Student: What is the target, and where does the binder sit?

Tutor: It is a helix-turn-helix protein from Mucilaginibacter yixingensis, possibly just one domain of it. The site combines hydrophobic and charged side chains from helices and nearby loops, and faces the first and third helices of a 64-residue minibinder. All structures and binding effects here are computed, not measured.

Student: The target sequence is: MLYINVKMPIRKVYRKCAANLRRIRDERQFSIEALAVLSGVEESEIRSIESGVSDSYIESLIKLAETLNVDVCCLLIDPDCCSRW

The starting binder is: PSELEELKEEIFAIMEMLQHKIENSEGGKEIIEEVTREVENAKTEKEARNAFKKFLRFLIKVLQ

The two are predicted to dock like this:
């Protein structure tokens, strides 16, 4: 079985996710309130994600990515995941 | 640490956080092992991202 080491990077992942969500939402010109209505994700949860304190919200990130028309990878690691091929 | 190594560490952290959602699904353990190996062996960020997308695509399918 391959060893997976998850020590320090997860905090960086949460911060990147917060920044990516905010940037893409701003590019699409959505308020948090509009994004919540369109995605079905609660406003408070969107605010938590954008504050970098949310954990284990993969189902919500999937809904947000669908509404924003991006791959969920774009939210999780970086915008280059959104690049086509 | 190089940018590629940082990306691999981030991918592994996310996979470890999420693998419990798929490891008992049909094919789940196999996809975890395959993607882990592909990320470990990736020589470019593009290769690592492509491997990670396989994991995410499987995860999304299971969660539907």
């Amino acid at each position: 079985m391959l060893y997976i080491n998850v020590k320090m990077p997860i905090r960086k992942v949460y911060r990147k996710c917060a920044a990516n969500l905010r940037r893409i939402r701003d590019e699409r010109q959505f308020s948090i309130e509009a994004l919540a209505v369109l995605s079905g994700v609660e406003e408070s949860e969107i605010r938590s994600i954008e504050s970098g304190v949310s954990d284990s919200y993969i189902e919500s990130l999937i809904k947000l990515a669908e509404t924003l028309n991006v791959d969920v990878c774009c939210l999780l690691i970086d915008p280059d995941c959104c690049s086509r091929w | 640490p190089s940018e590629l190594e940082e990306l691999k560490e981030e991918i592994f952290a996310i996979m470890e956080m999420l693998q419990h959602k798929i490891e008992n699904s049909e094919g789940g353990k196999e996809i975890i092992e395959e993607v882990t190996r592909e990320v470990e062996n990736a020589k470019t960020e593009k290769e690592a991202r492509n491997a990670f997308k396989k994991f995410l695509r499987f995860l999304i399918k299971v969660l539907q």

What does the substitution A13T do to the binder?

Tutor: It is expected to help, and this mutant becomes the current lead. Ala13, in the first helix, grazes the target's Val6, Pro9 and Ile10, while threonine grazes Met8, Ile10 and Val13. Its small branched side chain may fill the space better, though such light contacts hardly explain the gain.

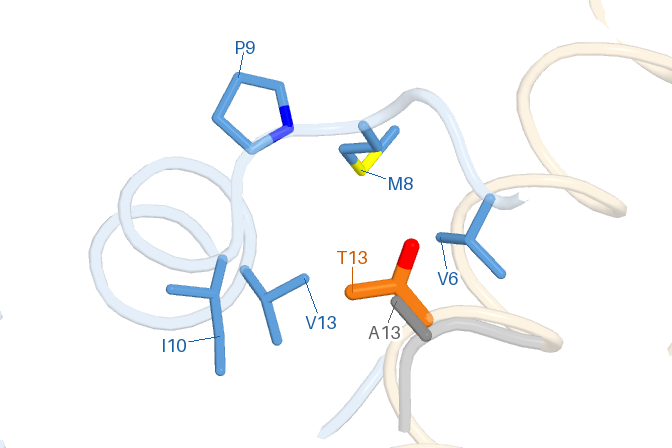
A13T near target Val6, Met8, Pro9, Ile10 and Val13, with the old side chain gray, the new one orange and target residues blue. These views use one predicted model apiece and draw its polar contacts as dashes; the text counts only contacts that most of the models share.

Student: What about E9S?

Tutor: Computed binding holds about level, so the lead stays. The binder's Glu9 only brushes the target's Val6 and Lys7, and serine makes no lasting contact, so little seems to be at stake.

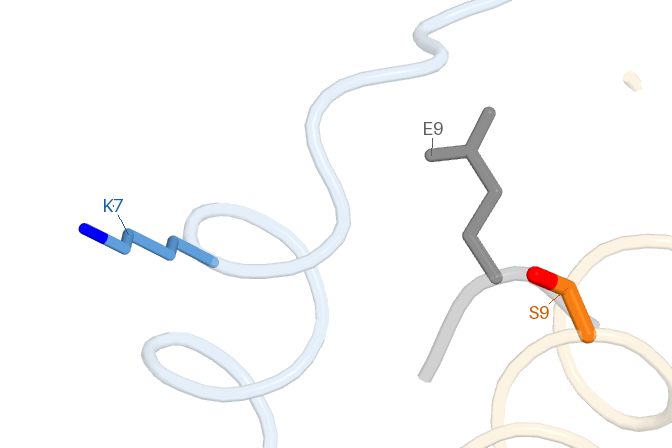
E9S beside target Lys7.

Student: And I14K with M15A?

Tutor: That is a large predicted loss. Like Ile14, the lysine lies against the target's Val13 and Leu76, and it adds a hydrogen bond to the Leu76 backbone, but the binder's Phe52 loses target Cys73. Position 15 stays off the interface. Placing a charge among hydrophobic groups may be costly, though the substitutions aren't separated.

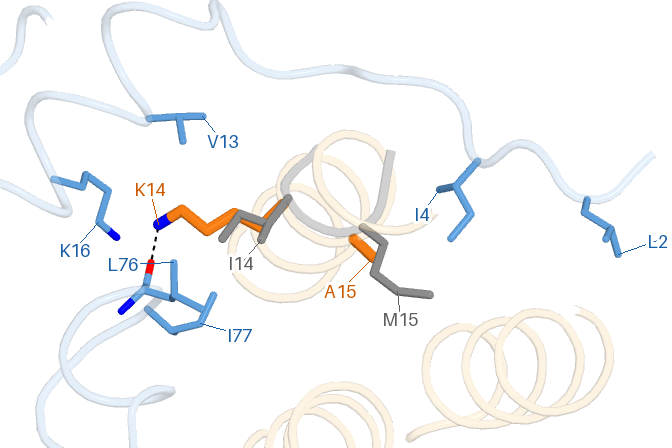
I14K and M15A, with target residues including Val13, Leu76 and Ile77.

Student: How about F12L with I14L?

Tutor: Predicted binding is essentially unchanged, and neither is kept. Leu14 preserves the packing against the target's Val13 and Leu76, as suits a similar hydrophobic residue. Leu12 reaches target Ile4, where Phe12 has no stable contact, without apparent benefit.

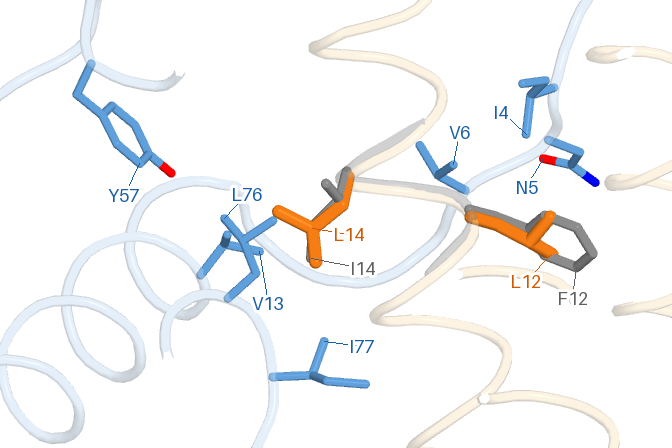
I14L and F12L, with target residues including Ile4, Val13 and Leu76.

Student: What happens with E6D and L7A?

Tutor: Together they are expected to hurt. The binder's Glu6 forms a salt bridge with target Lys12, and Leu7 rests on target Ile77. Both shorter replacements lose those contacts, and the binder's Arg49 leaves target Cys81. Reach probably matters, at either position or both.

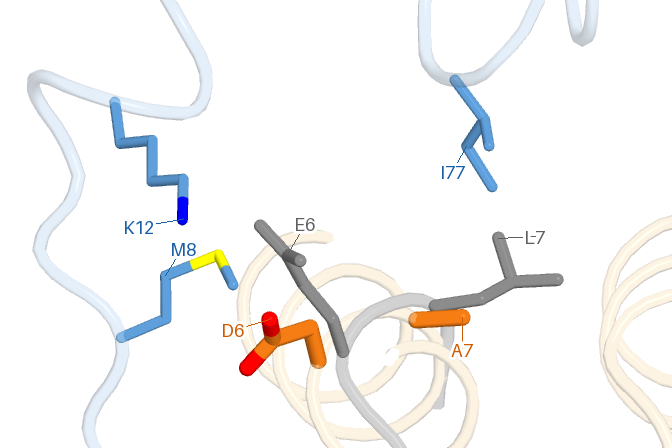
E6D and L7A near target Met8, Lys12 and Ile77.

Student: And E10K with L56Y?

Tutor: Computed binding falls sharply, and the mutant has no reliable placement on the target. In the lead, Glu10 touches the target's Met8 and Ile77 and pairs with Lys16, while Leu56, in the third helix, nestles against Val72, Cys73 and Leu76. Lysine might repel Lys16, or tyrosine might crowd that patch.

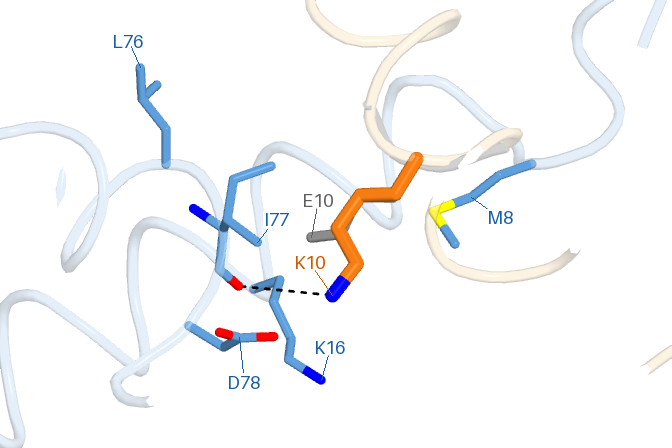
E10K with target Met8, Lys16, Leu76, Ile77 and Asp78.

Student: What does L63H do?

Tutor: Computed binding goes down. Both leucine and histidine lie against the target's Glu59, so the contacts don't explain it. Leucine's stronger helix preference could matter near the end of the binder.

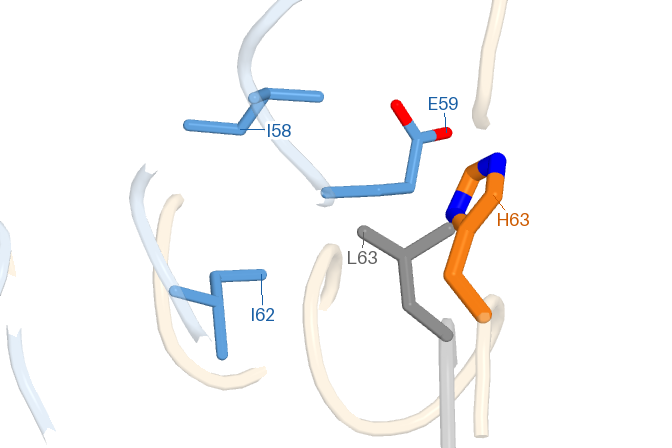
L63H near target Ile58, Glu59 and Ile62.

Student: What about M15L with L56H?

Tutor: They are expected to hurt badly, and the modelled complex is too uncertain to read new contacts from. Met15 makes no lasting target contact, so I suspect the polar ring replacing Leu56 against the target's Val72, Cys73 and Leu76, though the pair can't establish that.

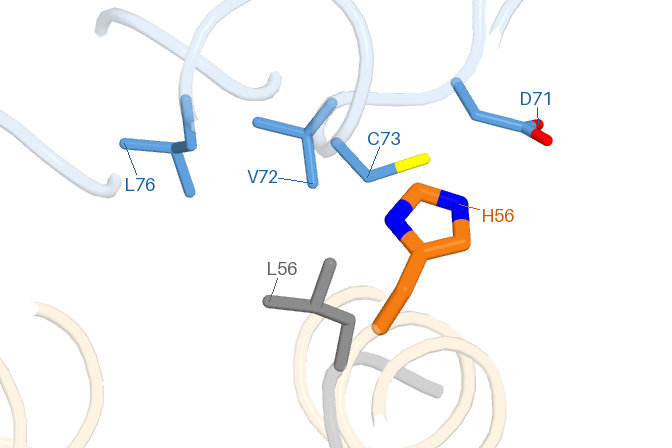
L56H with target Asp71, Val72, Cys73 and Leu76.

Student: And Q19A?

Tutor: It makes no real difference to computed binding. Neither glutamine nor alanine at this first-helix position engages the target consistently.

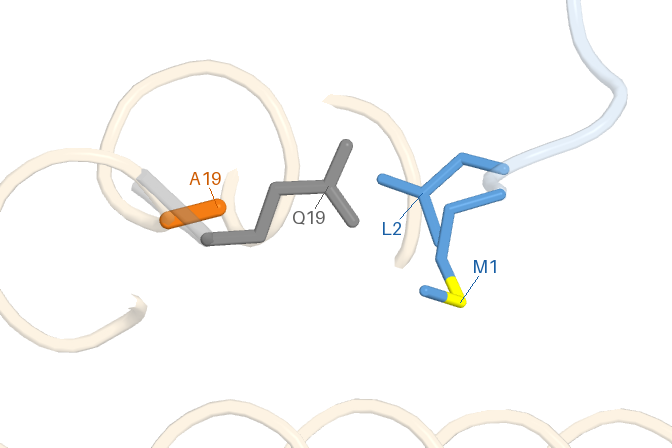
Q19A with target Met1 and Leu2.

Student: How does M15F with L56Q fare?

Tutor: The result is a predicted loss. Gln56 keeps the target's Val72 and hydrogen-bonds to the Cys73 backbone, but gives up leucine's packing on Cys73 and Leu76. Phe15 stays clear of the target. Elsewhere, the binder's Ile14 gains target Ile77 and its Lys53 pairs with target Asp71, while its Lys21 loses target Ile58. The new contacts may not repay the lost packing.

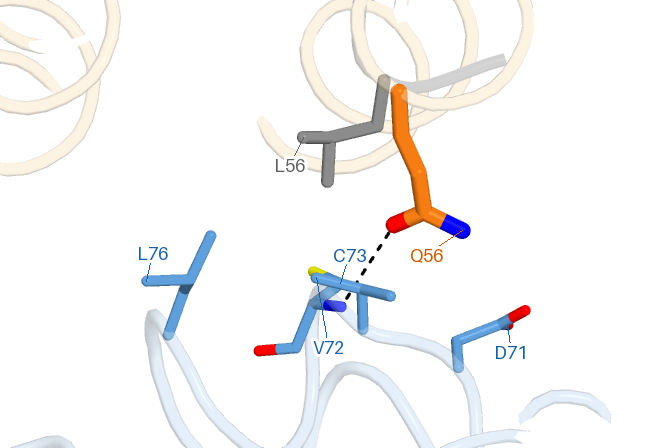
L56Q with target Asp71, Val72, Cys73 and Leu76.

Student: What about E10I with L63K?

Tutor: Computed binding drops. Ile10 leans on the target's Lys12 and Lys16, without glutamate's salt bridge or its contacts with Met8 and Ile77. Lys63 only skims target Glu59 despite their opposite charges, and the binder's Phe52 loses target Cys73. Either substitution could be responsible.

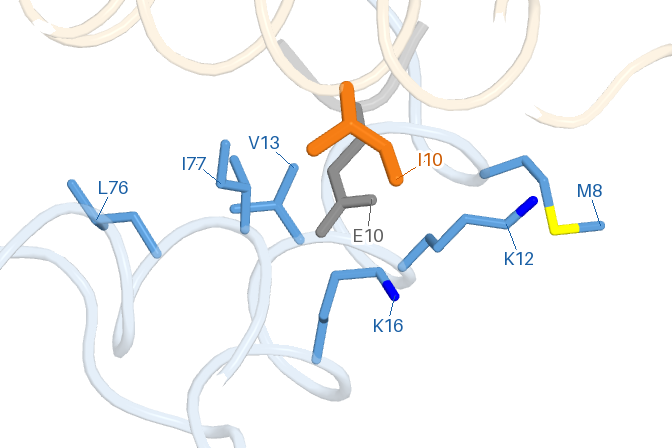
E10I with target residues including Met8, Lys12, Lys16 and Ile77.

Student: And R49K?

Tutor: It is expected to be roughly neutral. Lysine keeps the salt bridge to the target's Asp78 but sheds arginine's packing against Ile77, Asp80 and Cys81. That suggests the extra packing is dispensable while the charge remains.

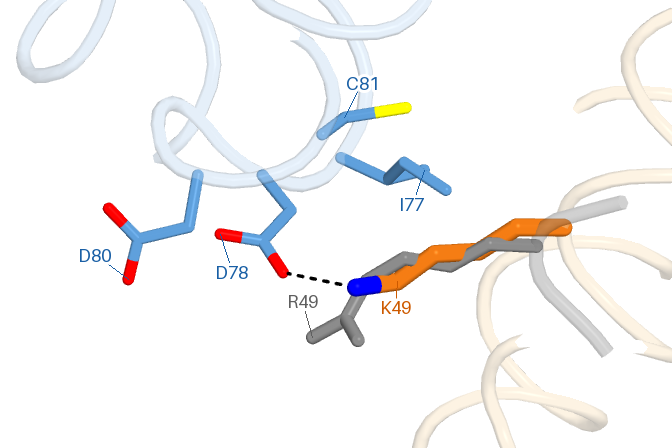
R49K with target Ile77, Asp78, Asp80 and Cys81.

Student: What does M17I do?

Tutor: Predicted binding barely moves. The binder's Met17 touches the target's Ile10 and Tyr14, whereas isoleucine keeps only Ile10. Hydrophobic cover of that residue may be enough.

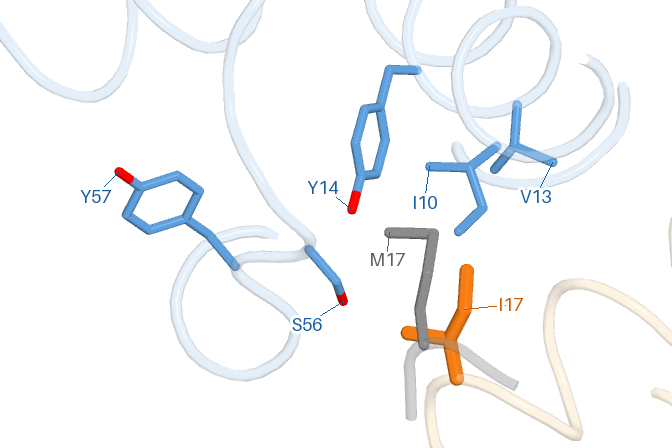
M17I with target residues including Ile10, Val13 and Tyr14.

Student: And E33K?

Tutor: There is no clear predicted gain or loss. This position in the binder's second helix makes no lasting target contact with either charge, which probably explains the tolerance.

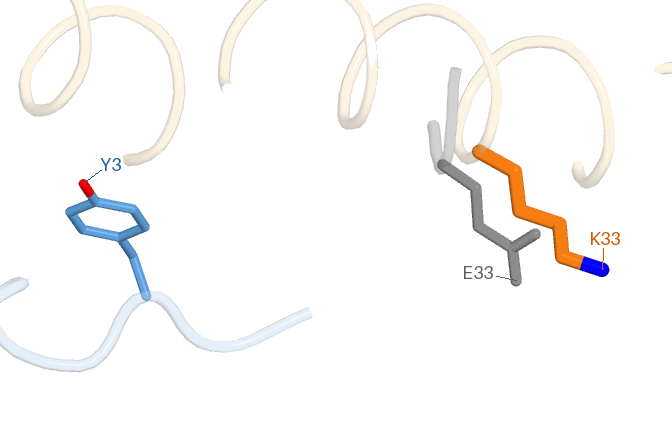
E33K with target Tyr3.

Student: How about F12L with F52M?

Tutor: Computed binding stays about the same. The binder's Phe52 spans the target's Cys73, Leu76 and Ile77, while methionine retains only Ile77, and Leu12 grazes target Val6. The aromatic ring seems replaceable, at least in this pairing.

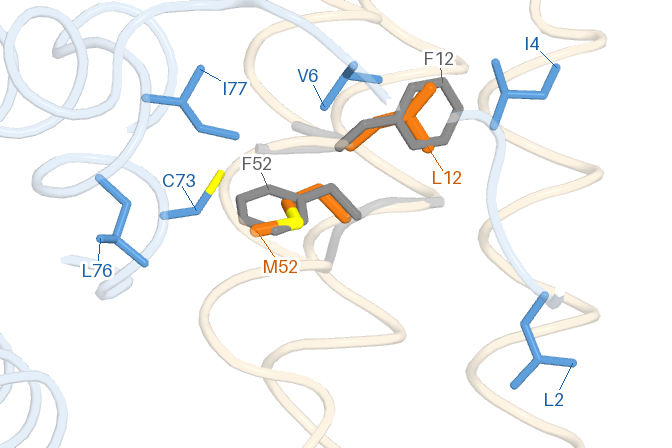
F52M and F12L, with target residues including Val6, Cys73, Leu76 and Ile77.

Student: What happens with T13D?

Tutor: It is expected to hurt. Aspartate settles against the target's Pro9 and gives up threonine's light contacts with Met8, Ile10 and Val13. A negative charge probably suits these nonpolar neighbours poorly.

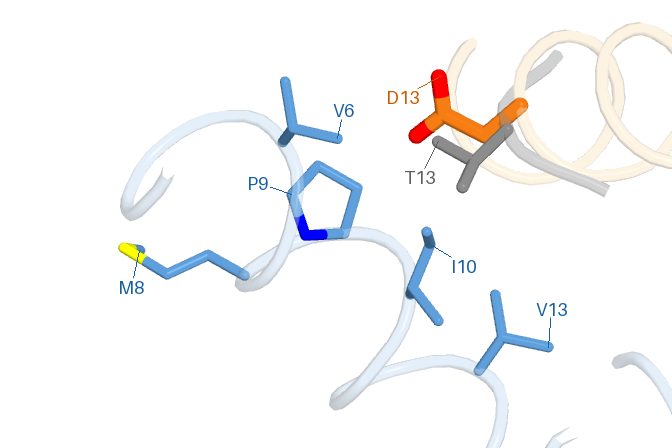
T13D near target Val6, Met8, Pro9, Ile10 and Val13.

Student: And L18P?

Tutor: The predicted loss is large. Leu18 sits against the target's Ile58, which proline scarcely reaches, and the binder's Lys21 loses Ile58 too. Proline lacks the backbone hydrogen a helix needs, so it probably distorts the first helix as well.

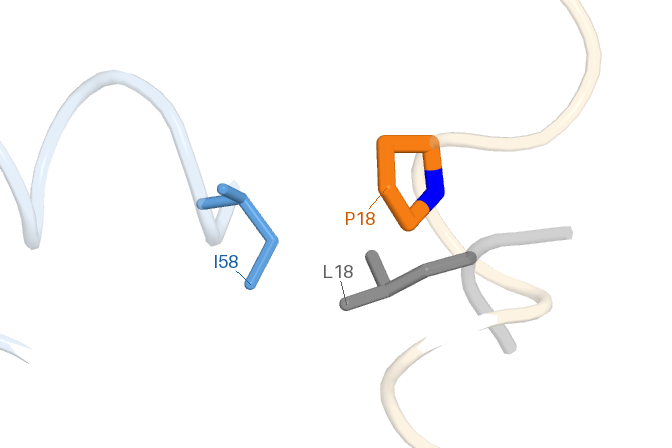
L18P beside target Ile58.

Student: What about E10N with F12L?

Tutor: Computed binding goes up, and both are carried into the new lead. Asn10 keeps glutamate's contacts with the target's Met8 and Ile77 but lets go of Lys16, so that salt bridge appears dispensable. Position 12 has no stable contact before or after, while the binder's Thr13 gains a hydrogen bond to the target's Met8 backbone. Asparagine may let the helix settle against that loop, but neither substitution appears alone, so the credit belongs to the pair.

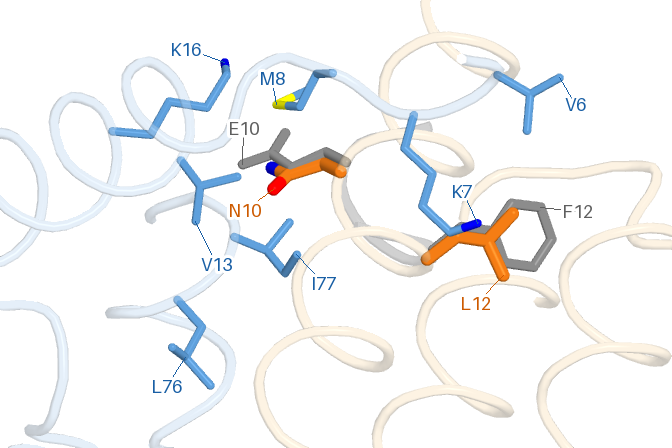
E10N and F12L, with target residues including Met8, Lys16 and Ile77.

Student: Which design is best overall?

Tutor: That last mutant, carrying E10N, F12L and A13T. It shows a large predicted gain over the start, with a confidently modelled interface.

Its sequence is: PSELEELKENILTIMEMLQHKIENSEGGKEIIEEVTREVENAKTEKEARNAFKKFLRFLIKVLQ

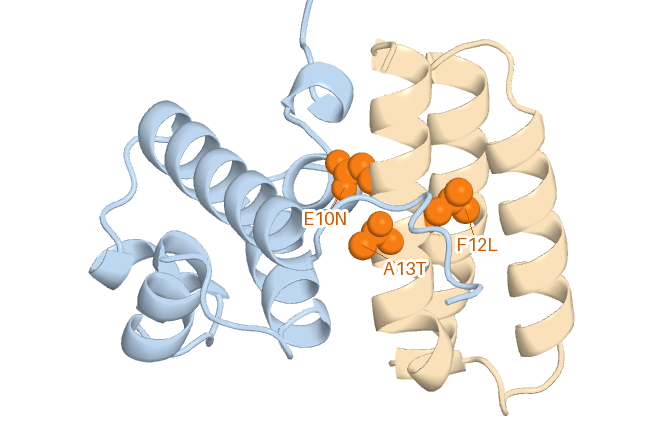
The final complex, with the target pale blue, the binder pale orange and the side chains changed from the start as orange spheres.

Student: So what does this target want from a binder?

Tutor: The predictions favor hydrophobic side chains on two helices. Binder Ile14 meets the target's Val13 and Leu76, Met17 covers Ile10, and Leu18 rests on Ile58. From the third helix, Phe52 and Leu56 cover the patch formed by target Val72, Cys73, Leu76 and Ile77, while Leu59, Ile60 and Leu63 meet Ile58, Ile62 and Glu59 respectively. Similar hydrophobic residues look acceptable at binder positions 14, 17 and 52, but every mutant replacing Leu56 or Leu63 fares worse.

Near the target's Met8 loop, they favor small, uncharged polar residues: Thr13, and Asn10 in company with Leu12. Around the edge, binder Glu6 pairs with target Lys12 and Lys16, Glu16 with Lys7, Lys21 with Glu59, and arginine or lysine at 49 with Asp78. Binder positions 9, 19 and 33 tolerate the changes tried.

The predictions argue against proline at binder position 18, aspartate at 13 and histidine at 63. Less certainly, since these come in pairs, they discourage shortening Glu6 and Leu7, lysine at 14, lysine or isoleucine at 10, and polar or bulky residues at 56.